# Fitting a nanobody to a TfoX N-terminal domain

A largely helical surface that mixes acidic and basic side chains with leucines and a tryptophan poses a chemical problem: a binder must cover the greasy parts while giving nearby charges a partner or access to water. This site belongs to a TfoX N-terminal domain-containing protein from Actinomycetes. All structures and binding effects here, however plausible, are computed rather than measured.

Target: MKAHNPHELLARLNEIAAGLPFEVTTRPMMGGFIGYADGKVFVSISSGGLGVKLLPADQERALARPGATRMRHSADQPYSKTYITLSDKDIADDDVLTEWLLLAAKTAPAPKPRKKS

Starting nanobody: QVQLQESGGGLVQAGGSLRLSCAASGRTLSGAPMGWFRQAPGKEREFVAAVRRISGAAYYADSVKGRFTISRDNAKNTVFLQMNSLKPEDTAVYYCAGGLSPYDLTPPEDYAYWGKGTQVTVSS

Structure prediction before any mutation:
Amino acid sequence: MKAHNPHELLARLNEIAAGLPFEVTTRPMMGGFIGYADGKVFVSISSGGLGVKLLPADQERALARPGATRMRHSADQPYSKTYITLSDKDIADDDVLTEWLLLAAKTAPAPKPRKKS
Amino acid sequence: QVQLQESGGGLVQAGGSLRLSCAASGRTLSGAPMGWFRQAPGKEREFVAAVRRISGAAYYADSVKGRFTISRDNAKNTVFLQMNSLKPEDTAVYYCAGGLSPYDLTPPEDYAYWGKGTQVTVSS
Repeated sequence: MKAHNPHELLARLNEIAAGLPFEVTTRPMMGGFIGYADGKVFVSISSGGLGVKLLPADQERALARPGATRMRHSADQPYSKTYITLSDKDIADDDVLTEWLLLAAKTAPAPKPRKKS
Repeated sequence: QVQLQESGGGLVQAGGSLRLSCAASGRTLSGAPMGWFRQAPGKEREFVAAVRRISGAAYYADSVKGRFTISRDNAKNTVFLQMNSLKPEDTAVYYCAGGLSPYDLTPPEDYAYWGKGTQVTVSS
């Protein structure tokens, strides 16, 4: 498995994010970053790559693409149930990466108003 | 909350031209691939053309290559279909569609949002 520089992946995400129709924010974490679309988690970055959080049916179609794998932080950690690591080819293609980010961002419903108790 | 509205359909003689427009509302479609499909009476909905947002790469069904041109104006969130050298076989309801998927652009099931359609009738 090819190792990645998480800061290079973050820079790539931020490059695409400038043109997206939602606000992308990120938080550092051990070994990488977590990305949010309008406050909802949608991407994960580590030395293992850039992963997008998808619904199950979309995960199945994503895994059919060459080079896509379920995300794992390290060899001794379980595979993610929801994150799919994108191939280097898909990350490099502006249209394809944008389309993956849009799909990941659209999996959650609109935020609900906070209930008063 | 994505809405697509087609316009520009009508009746035209064979060999003529029409330009379809599809206006989209909603934040998400400004980044999405957009496409046109058509459905003639008694037939399944078929792919006509699609265009990607950033590269502007365009894809066409073989039956329309060289005659139809798809384009988009991302600032106005609008996609166009210029239809030249129209044939009676092009008679159909034309639907605008918006995708959210990095998959193949030709299957209609890969598009999440659809307009209500506009009729194009080509007389001989």

Numbering is sequential along each chain and follows no antibody scheme. Every swap is in the binder's loops, CDR1 to CDR3, and each step is compared with the parent sequence, the best design so far.

1. Following R53Y, predicted affinity increases greatly. The starting nanobody has no reliable placement on the target, whereas this variant docks with a backbone hydrogen bond between Tyr53, in CDR2, and target Asp95. That bond alone does not explain the preference for tyrosine. The swap is kept.

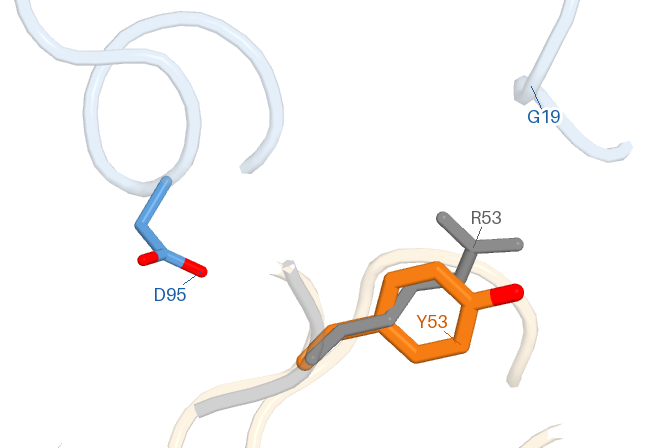
R53Y near target Gly19 and Asp95, with the old side chain gray, the new one orange and target residues blue. The close-ups each come from a single predicted structure, whose polar contacts are dashed; some don't hold up in repeat predictions, and the text doesn't count them.

2. With L100E and D110E installed, the binder is predicted to be far inferior, and the parent sequence stays. In its CDR3, Leu100 lies against target Leu102 and Lys106, and Asp110 forms a salt bridge with target Arg61. The variant has no dependable pose. Burying a charge or lengthening the bridging side chain could be responsible.

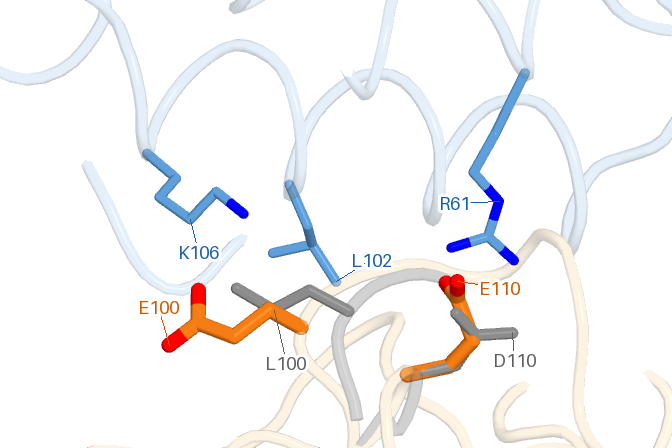
L100E and D110E overlaid on the parent pose, with target Arg61, Leu102 and Lys106.

3. Together, T28I, R52K and S101G raise predicted affinity sharply. Lys52 retains arginine's salt bridge to target Glu99, Ile28 grazes target Pro21 as threonine does, and Gly101 makes only glancing contacts. Binder Pro102 moves from target Leu103 to Val96, while binder Tyr53 loses its backbone bond. Glycine may let CDR3 settle, but no swap is isolated. All three carry forward.

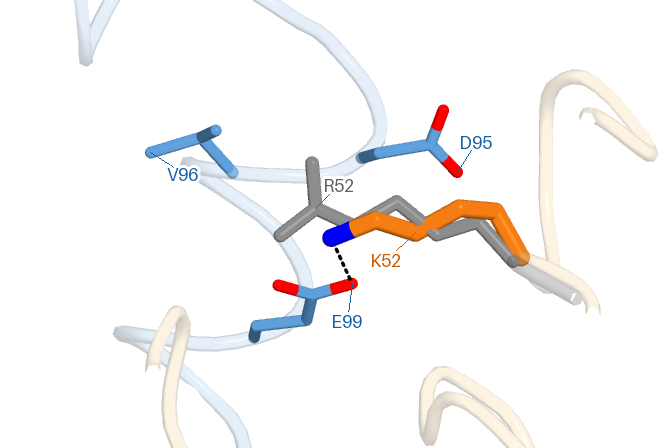
R52K with target Asp95, Val96 and Glu99.

4. Following P102Y and Y103D, computed affinity decreases steeply, so both are dropped. Binder Pro102 nestles against target Val96, Glu99 and Trp100. Binder Tyr103 hydrogen-bonds to target Asp58 and covers Arg61, Trp100 and Leu103. No convincing pose survives, plausibly because one swap adds bulk while the other replaces a packed ring with a charge.

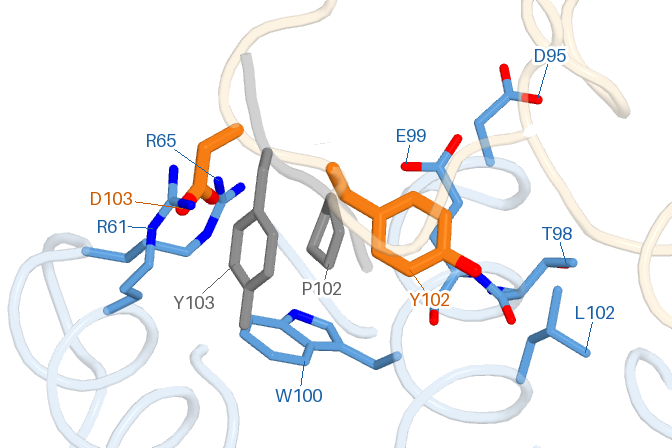
P102Y and Y103D overlaid on the parent pose, around target Arg61, Arg65, Glu99 and Trp100.

5. With R27Y, A32V and K52Y, the modelled binder is much weaker and is set aside. In the parent sequence, Arg27 hydrogen-bonds to the backbone of target Pro21, Ala32 brushes target Leu102, and Lys52 pairs with target Glu99. The variant cannot be placed reliably, perhaps because that charge pair is gone.

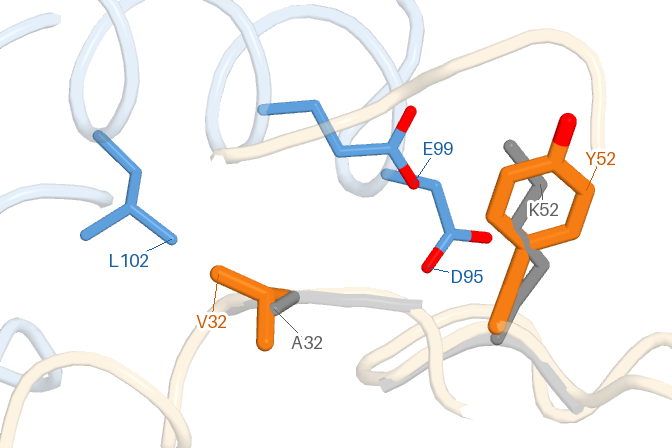
K52Y and A32V overlaid on the parent pose, with target Asp95, Glu99 and Leu102.

6. G101H alone lowers predicted affinity greatly. Glycine skims target Glu99 and Leu103, and histidine only skims Asp58 and Leu103. Meanwhile, binder Pro102 loses its backbone hydrogen bond to target Arg65, and binder Tyr103 leaves target Leu103. A bulky side chain here seems to displace its neighbours, so glycine stays.

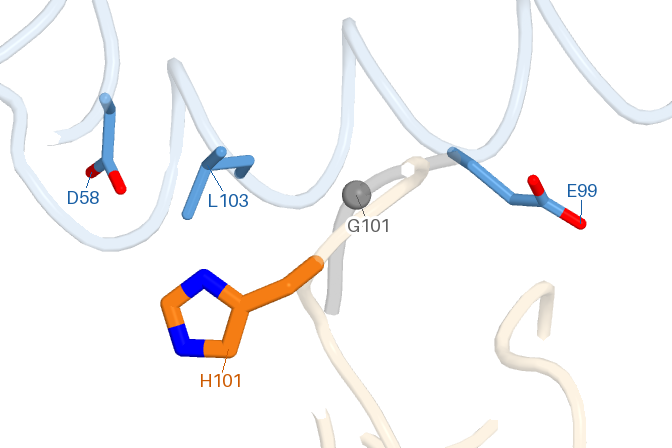
G101H with target Asp58, Glu99 and Leu103.

7. After I28L and I54V, predicted affinity increases, and both join the parent sequence. Position 28 trades a faint contact with target Pro21 for a backbone hydrogen bond to target Lys106. The smaller Val54 rests on target Asp94 and Thr98 instead of Asp94 and Asp95, retaining its backbone bond to Asp95. Binder Tyr53 gains a hydrogen bond to the backbone of target Gly19. Either swap could drive this reseating.

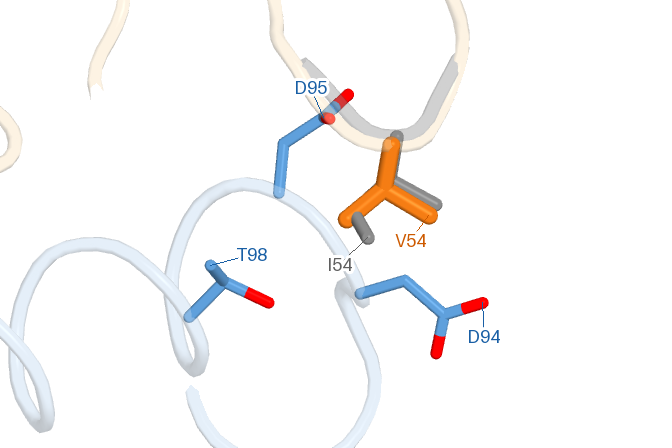
I54V with target Asp94, Asp95 and Thr98.

8. With L100I and Y103F installed, an inferior binder is predicted, and neither is kept. Ile100 loses leucine's contact with target Leu102. Phe103, lacking a hydroxyl, cannot hydrogen-bond to target Asp58, and exchanges target Trp100 for Ala62. Binder Tyr53 also releases target Gly19.

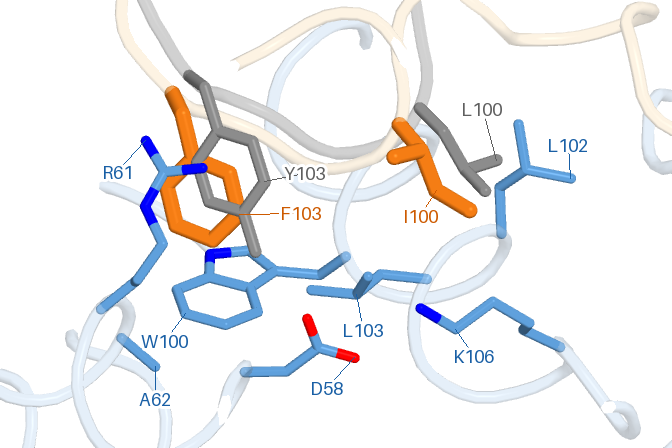
Y103F and L100I around target Asp58, Arg61, Trp100 and Leu102.

9. Combining S30R, L100I and Y103F lowers computed affinity, leaving the parent sequence unchanged. Arg30, in CDR1, leans on target Pro21 just as serine does. The previous step's losses recur, and binder Val54 slips off target Thr98, so arginine offers no evident rescue.

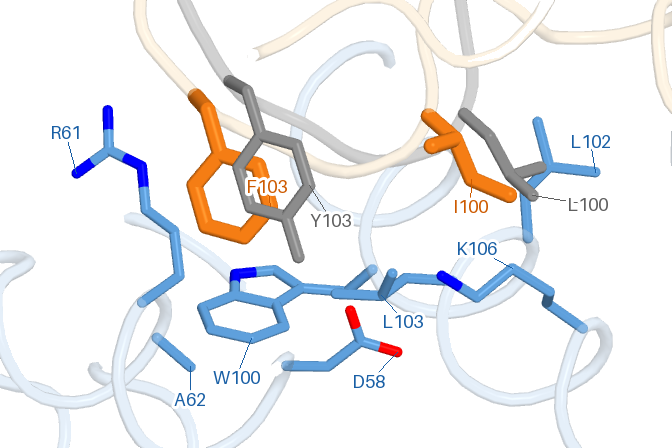
Y103F and L100I around target Asp58, Ala62, Leu103 and Lys106.

10. Following S30L, G31Q and P33H, predicted affinity falls sharply, and all are discarded. Gln31 gains a hydrogen bond to the backbone of target Gly19, and His33 adds hydrogen bonds to target Glu99. However, position 30 leaves target Pro21, binder Tyr53 loses its bond to Gly19, and binder Lys52 lies less closely against Glu99. The enlarged CDR1 may compete with CDR2 for the same partners.

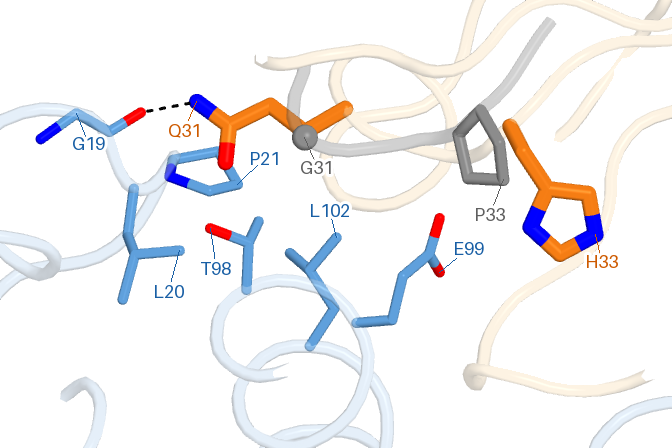
G31Q and P33H around target Gly19, Pro21, Glu99 and Leu102.

11. With L28Y, G101I and P102R, the binder is expected to be far weaker, and none is retained. The pose shifts, Tyr28 lacks the backbone bond to target Lys106, and Ile101 merely brushes target Leu103. Arg102 gives up proline's contacts and sits beside target Arg61, where like charges probably repel.

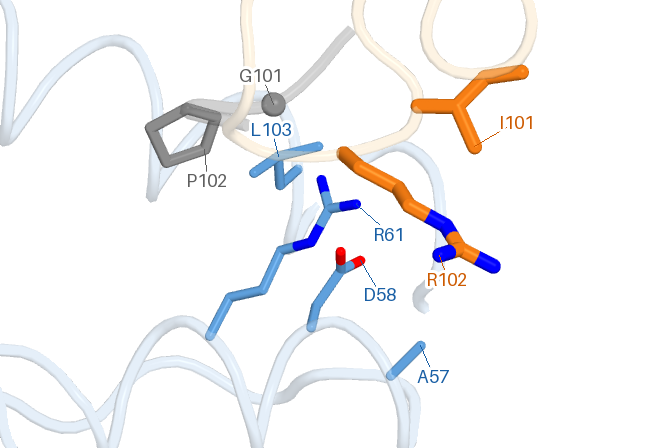
P102R and G101I near target Asp58, Arg61 and Leu103, with the old binder overlaid on the new pose.

12. G31A with L100I keeps predicted affinity about unchanged, so the parent sequence stands. Ala31 fits against target Pro21 and Leu102, where glycine makes little contact, and Ile100 here retains all of leucine's partners. Binder Tyr103 loses its bond to target Asp58, but binder Arg27 gains a salt bridge to target Asp38. Gains and losses may cancel.

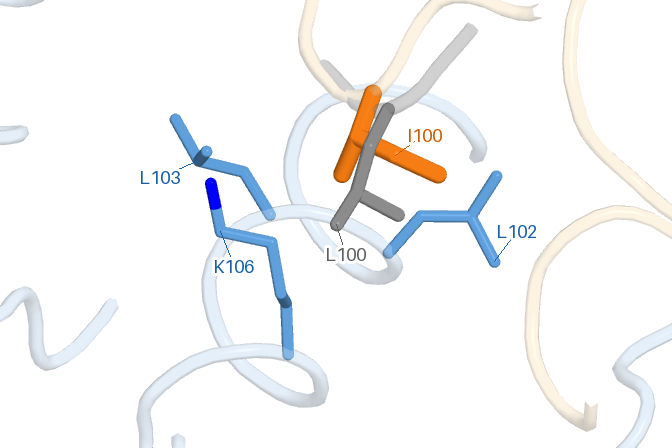
L100I with target Leu102, Leu103 and Lys106.

13. After Y53D and D110T, modelled affinity decreases greatly, and both are rejected. They remove the tyrosine that bonds to target Gly19 and the charge that pairs with target Arg61, and no clear pose remains. Asp53 may also be repelled by target Asp95.

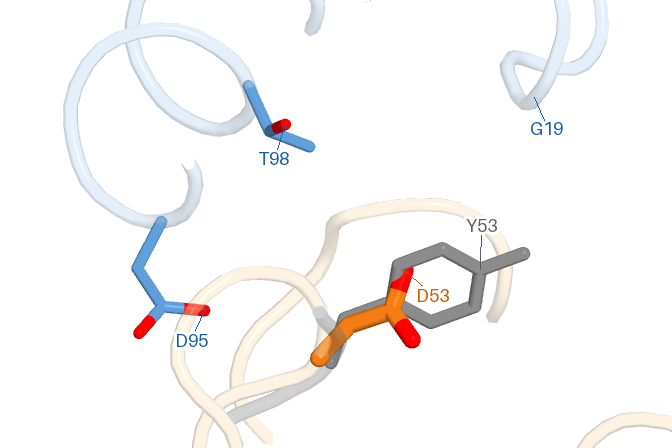
Y53D overlaid on the parent pose, with target Gly19, Asp95 and Thr98.

14. With Y53H, L100F and Y103V, the prediction is a far inferior binder, which is not kept. Phe100 still reaches target Leu102 and Lys106, but His53 lacks the bond to target Gly19, and Val103 scarcely meets the surface that tyrosine covers. Binder Asp110 also loses its salt bridge. Valine is probably too small, although the swaps cannot be separated.

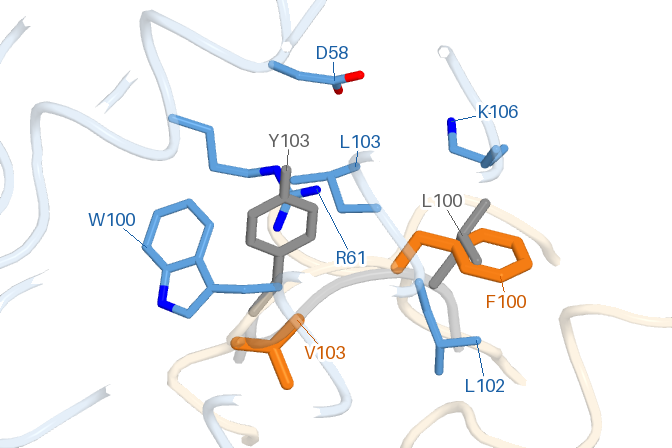
L100F and Y103V around target Arg61, Trp100, Leu102 and Lys106.

15. L28Q with V54P lowers predicted affinity severely, and neither carries forward. Gln28 loses the backbone bond to target Lys106. Pro54 still touches target Asp94 but loses the backbone bond to Asp95, plausibly because proline has no amide hydrogen to donate.

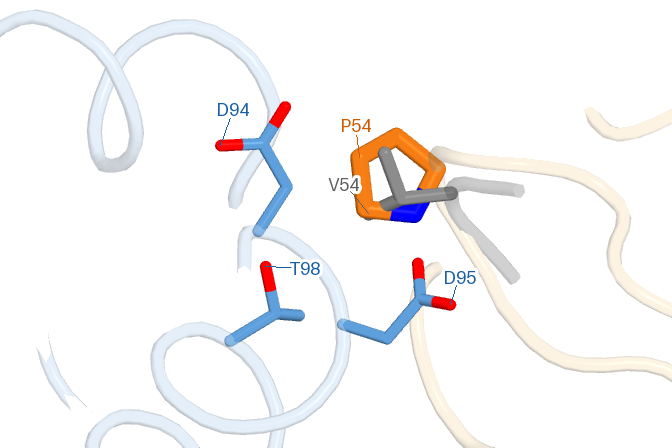
V54P with target Asp94, Asp95 and Thr98.

16. Following V54P, D104E and Y113R, computed affinity drops steeply, and the parent sequence stays. The variant has no trustworthy pose. Binder Asp104 and Tyr113 only graze target Arg61 and Lys106, respectively, so suspicion falls on losing the backbone bond of Val54, without proof.

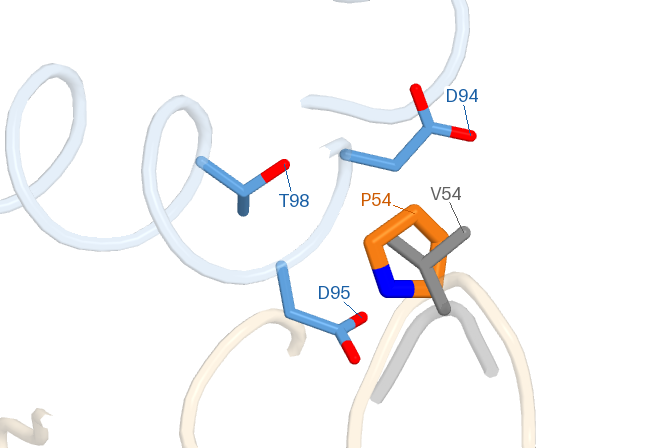
V54P beside target Asp94, Asp95 and Thr98.

17. With Y103F alone, the binder is predicted to be inferior, so tyrosine remains. The ring still lies on target Arg61 and Leu103, but the hydrogen bond to Asp58 and the contact with Trp100 disappear. This suggests that the hydroxyl helps position the ring, though step 12 shows that the bond can lapse without net cost when other contacts change.

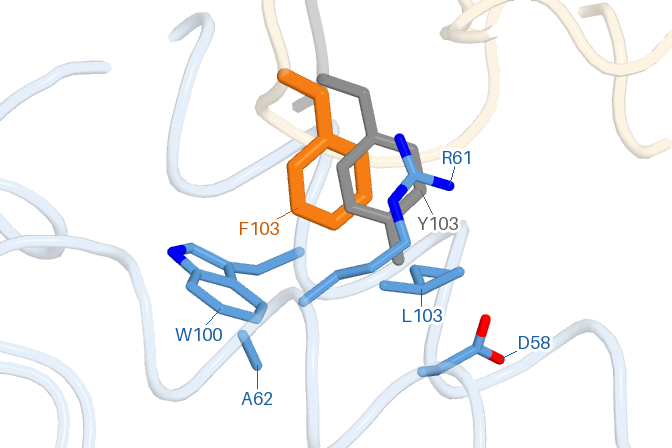
Y103F around target Asp58, Arg61, Trp100 and Leu103.

18. S30R, K52R and Y103F together lower predicted affinity greatly and are dropped. Arg30 keeps contact with target Pro21, while Phe103 again loses target Asp58 and Trp100. Arg52 bridges to target Glu99 but fits it less closely than lysine, and binder Tyr53 releases target Gly19. The larger penalty than for Y103F alone hints that lysine suits position 52.

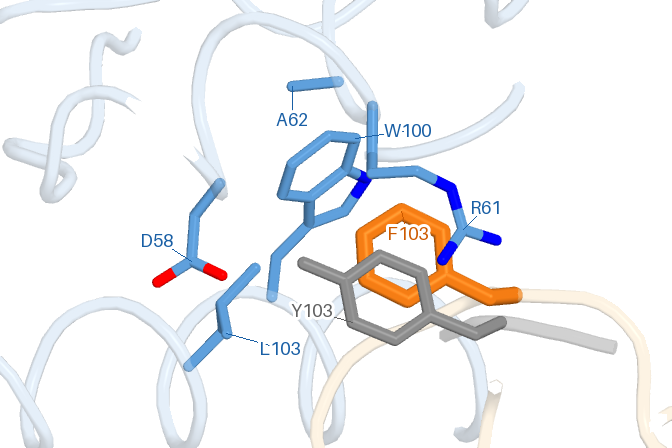
Y103F beside target Asp58, Arg61, Ala62 and Trp100.

The best design comes from step 7. It carries T28L, R52K, R53Y, I54V and S101G, has a well-defined modelled interface, and is predicted to bind far better than the start.

Final nanobody: QVQLQESGGGLVQAGGSLRLSCAASGRLLSGAPMGWFRQAPGKEREFVAAVKYVSGAAYYADSVKGRFTISRDNAKNTVFLQMNSLKPEDTAVYYCAGGLGPYDLTPPEDYAYWGKGTQVTVSS

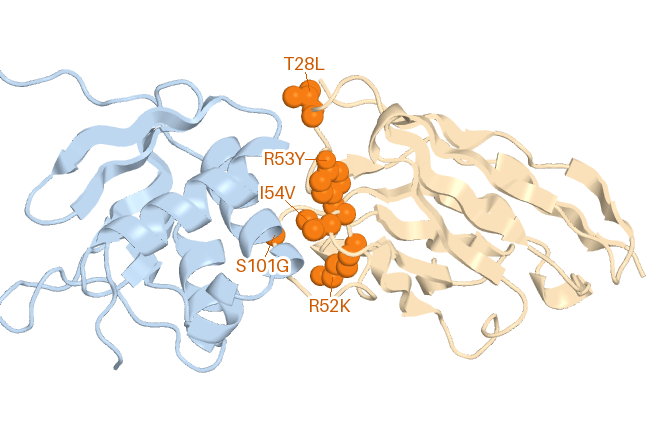
The final complex, with the target pale blue, the binder pale orange and side chains that differ from the start as orange spheres.

In CDR3, the predictions favor an aliphatic residue at binder position 100 against target Leu102, Leu103 and Lys106, followed by glycine at 101 and proline at 102. Tyrosine at 103 offers a ring to target Trp100 and a hydroxyl to target Asp58, and binder Asp110 pairs with target Arg61. In CDR2, they favor Lys52 opposite target Glu99, Tyr53 reaching target Gly19, and a compact Val54 whose backbone bonds to target Asp95. In CDR1, they favor Leu28 beside target Lys106 and small residues at 30 to 33.

The predictions disfavor bulk at binder position 101 and loss of the Tyr103 hydroxyl. Less certainly, since these swaps come in groups, they argue against proline at 54, new charges at 53, 100, 102 or 103, and removing either salt bridge.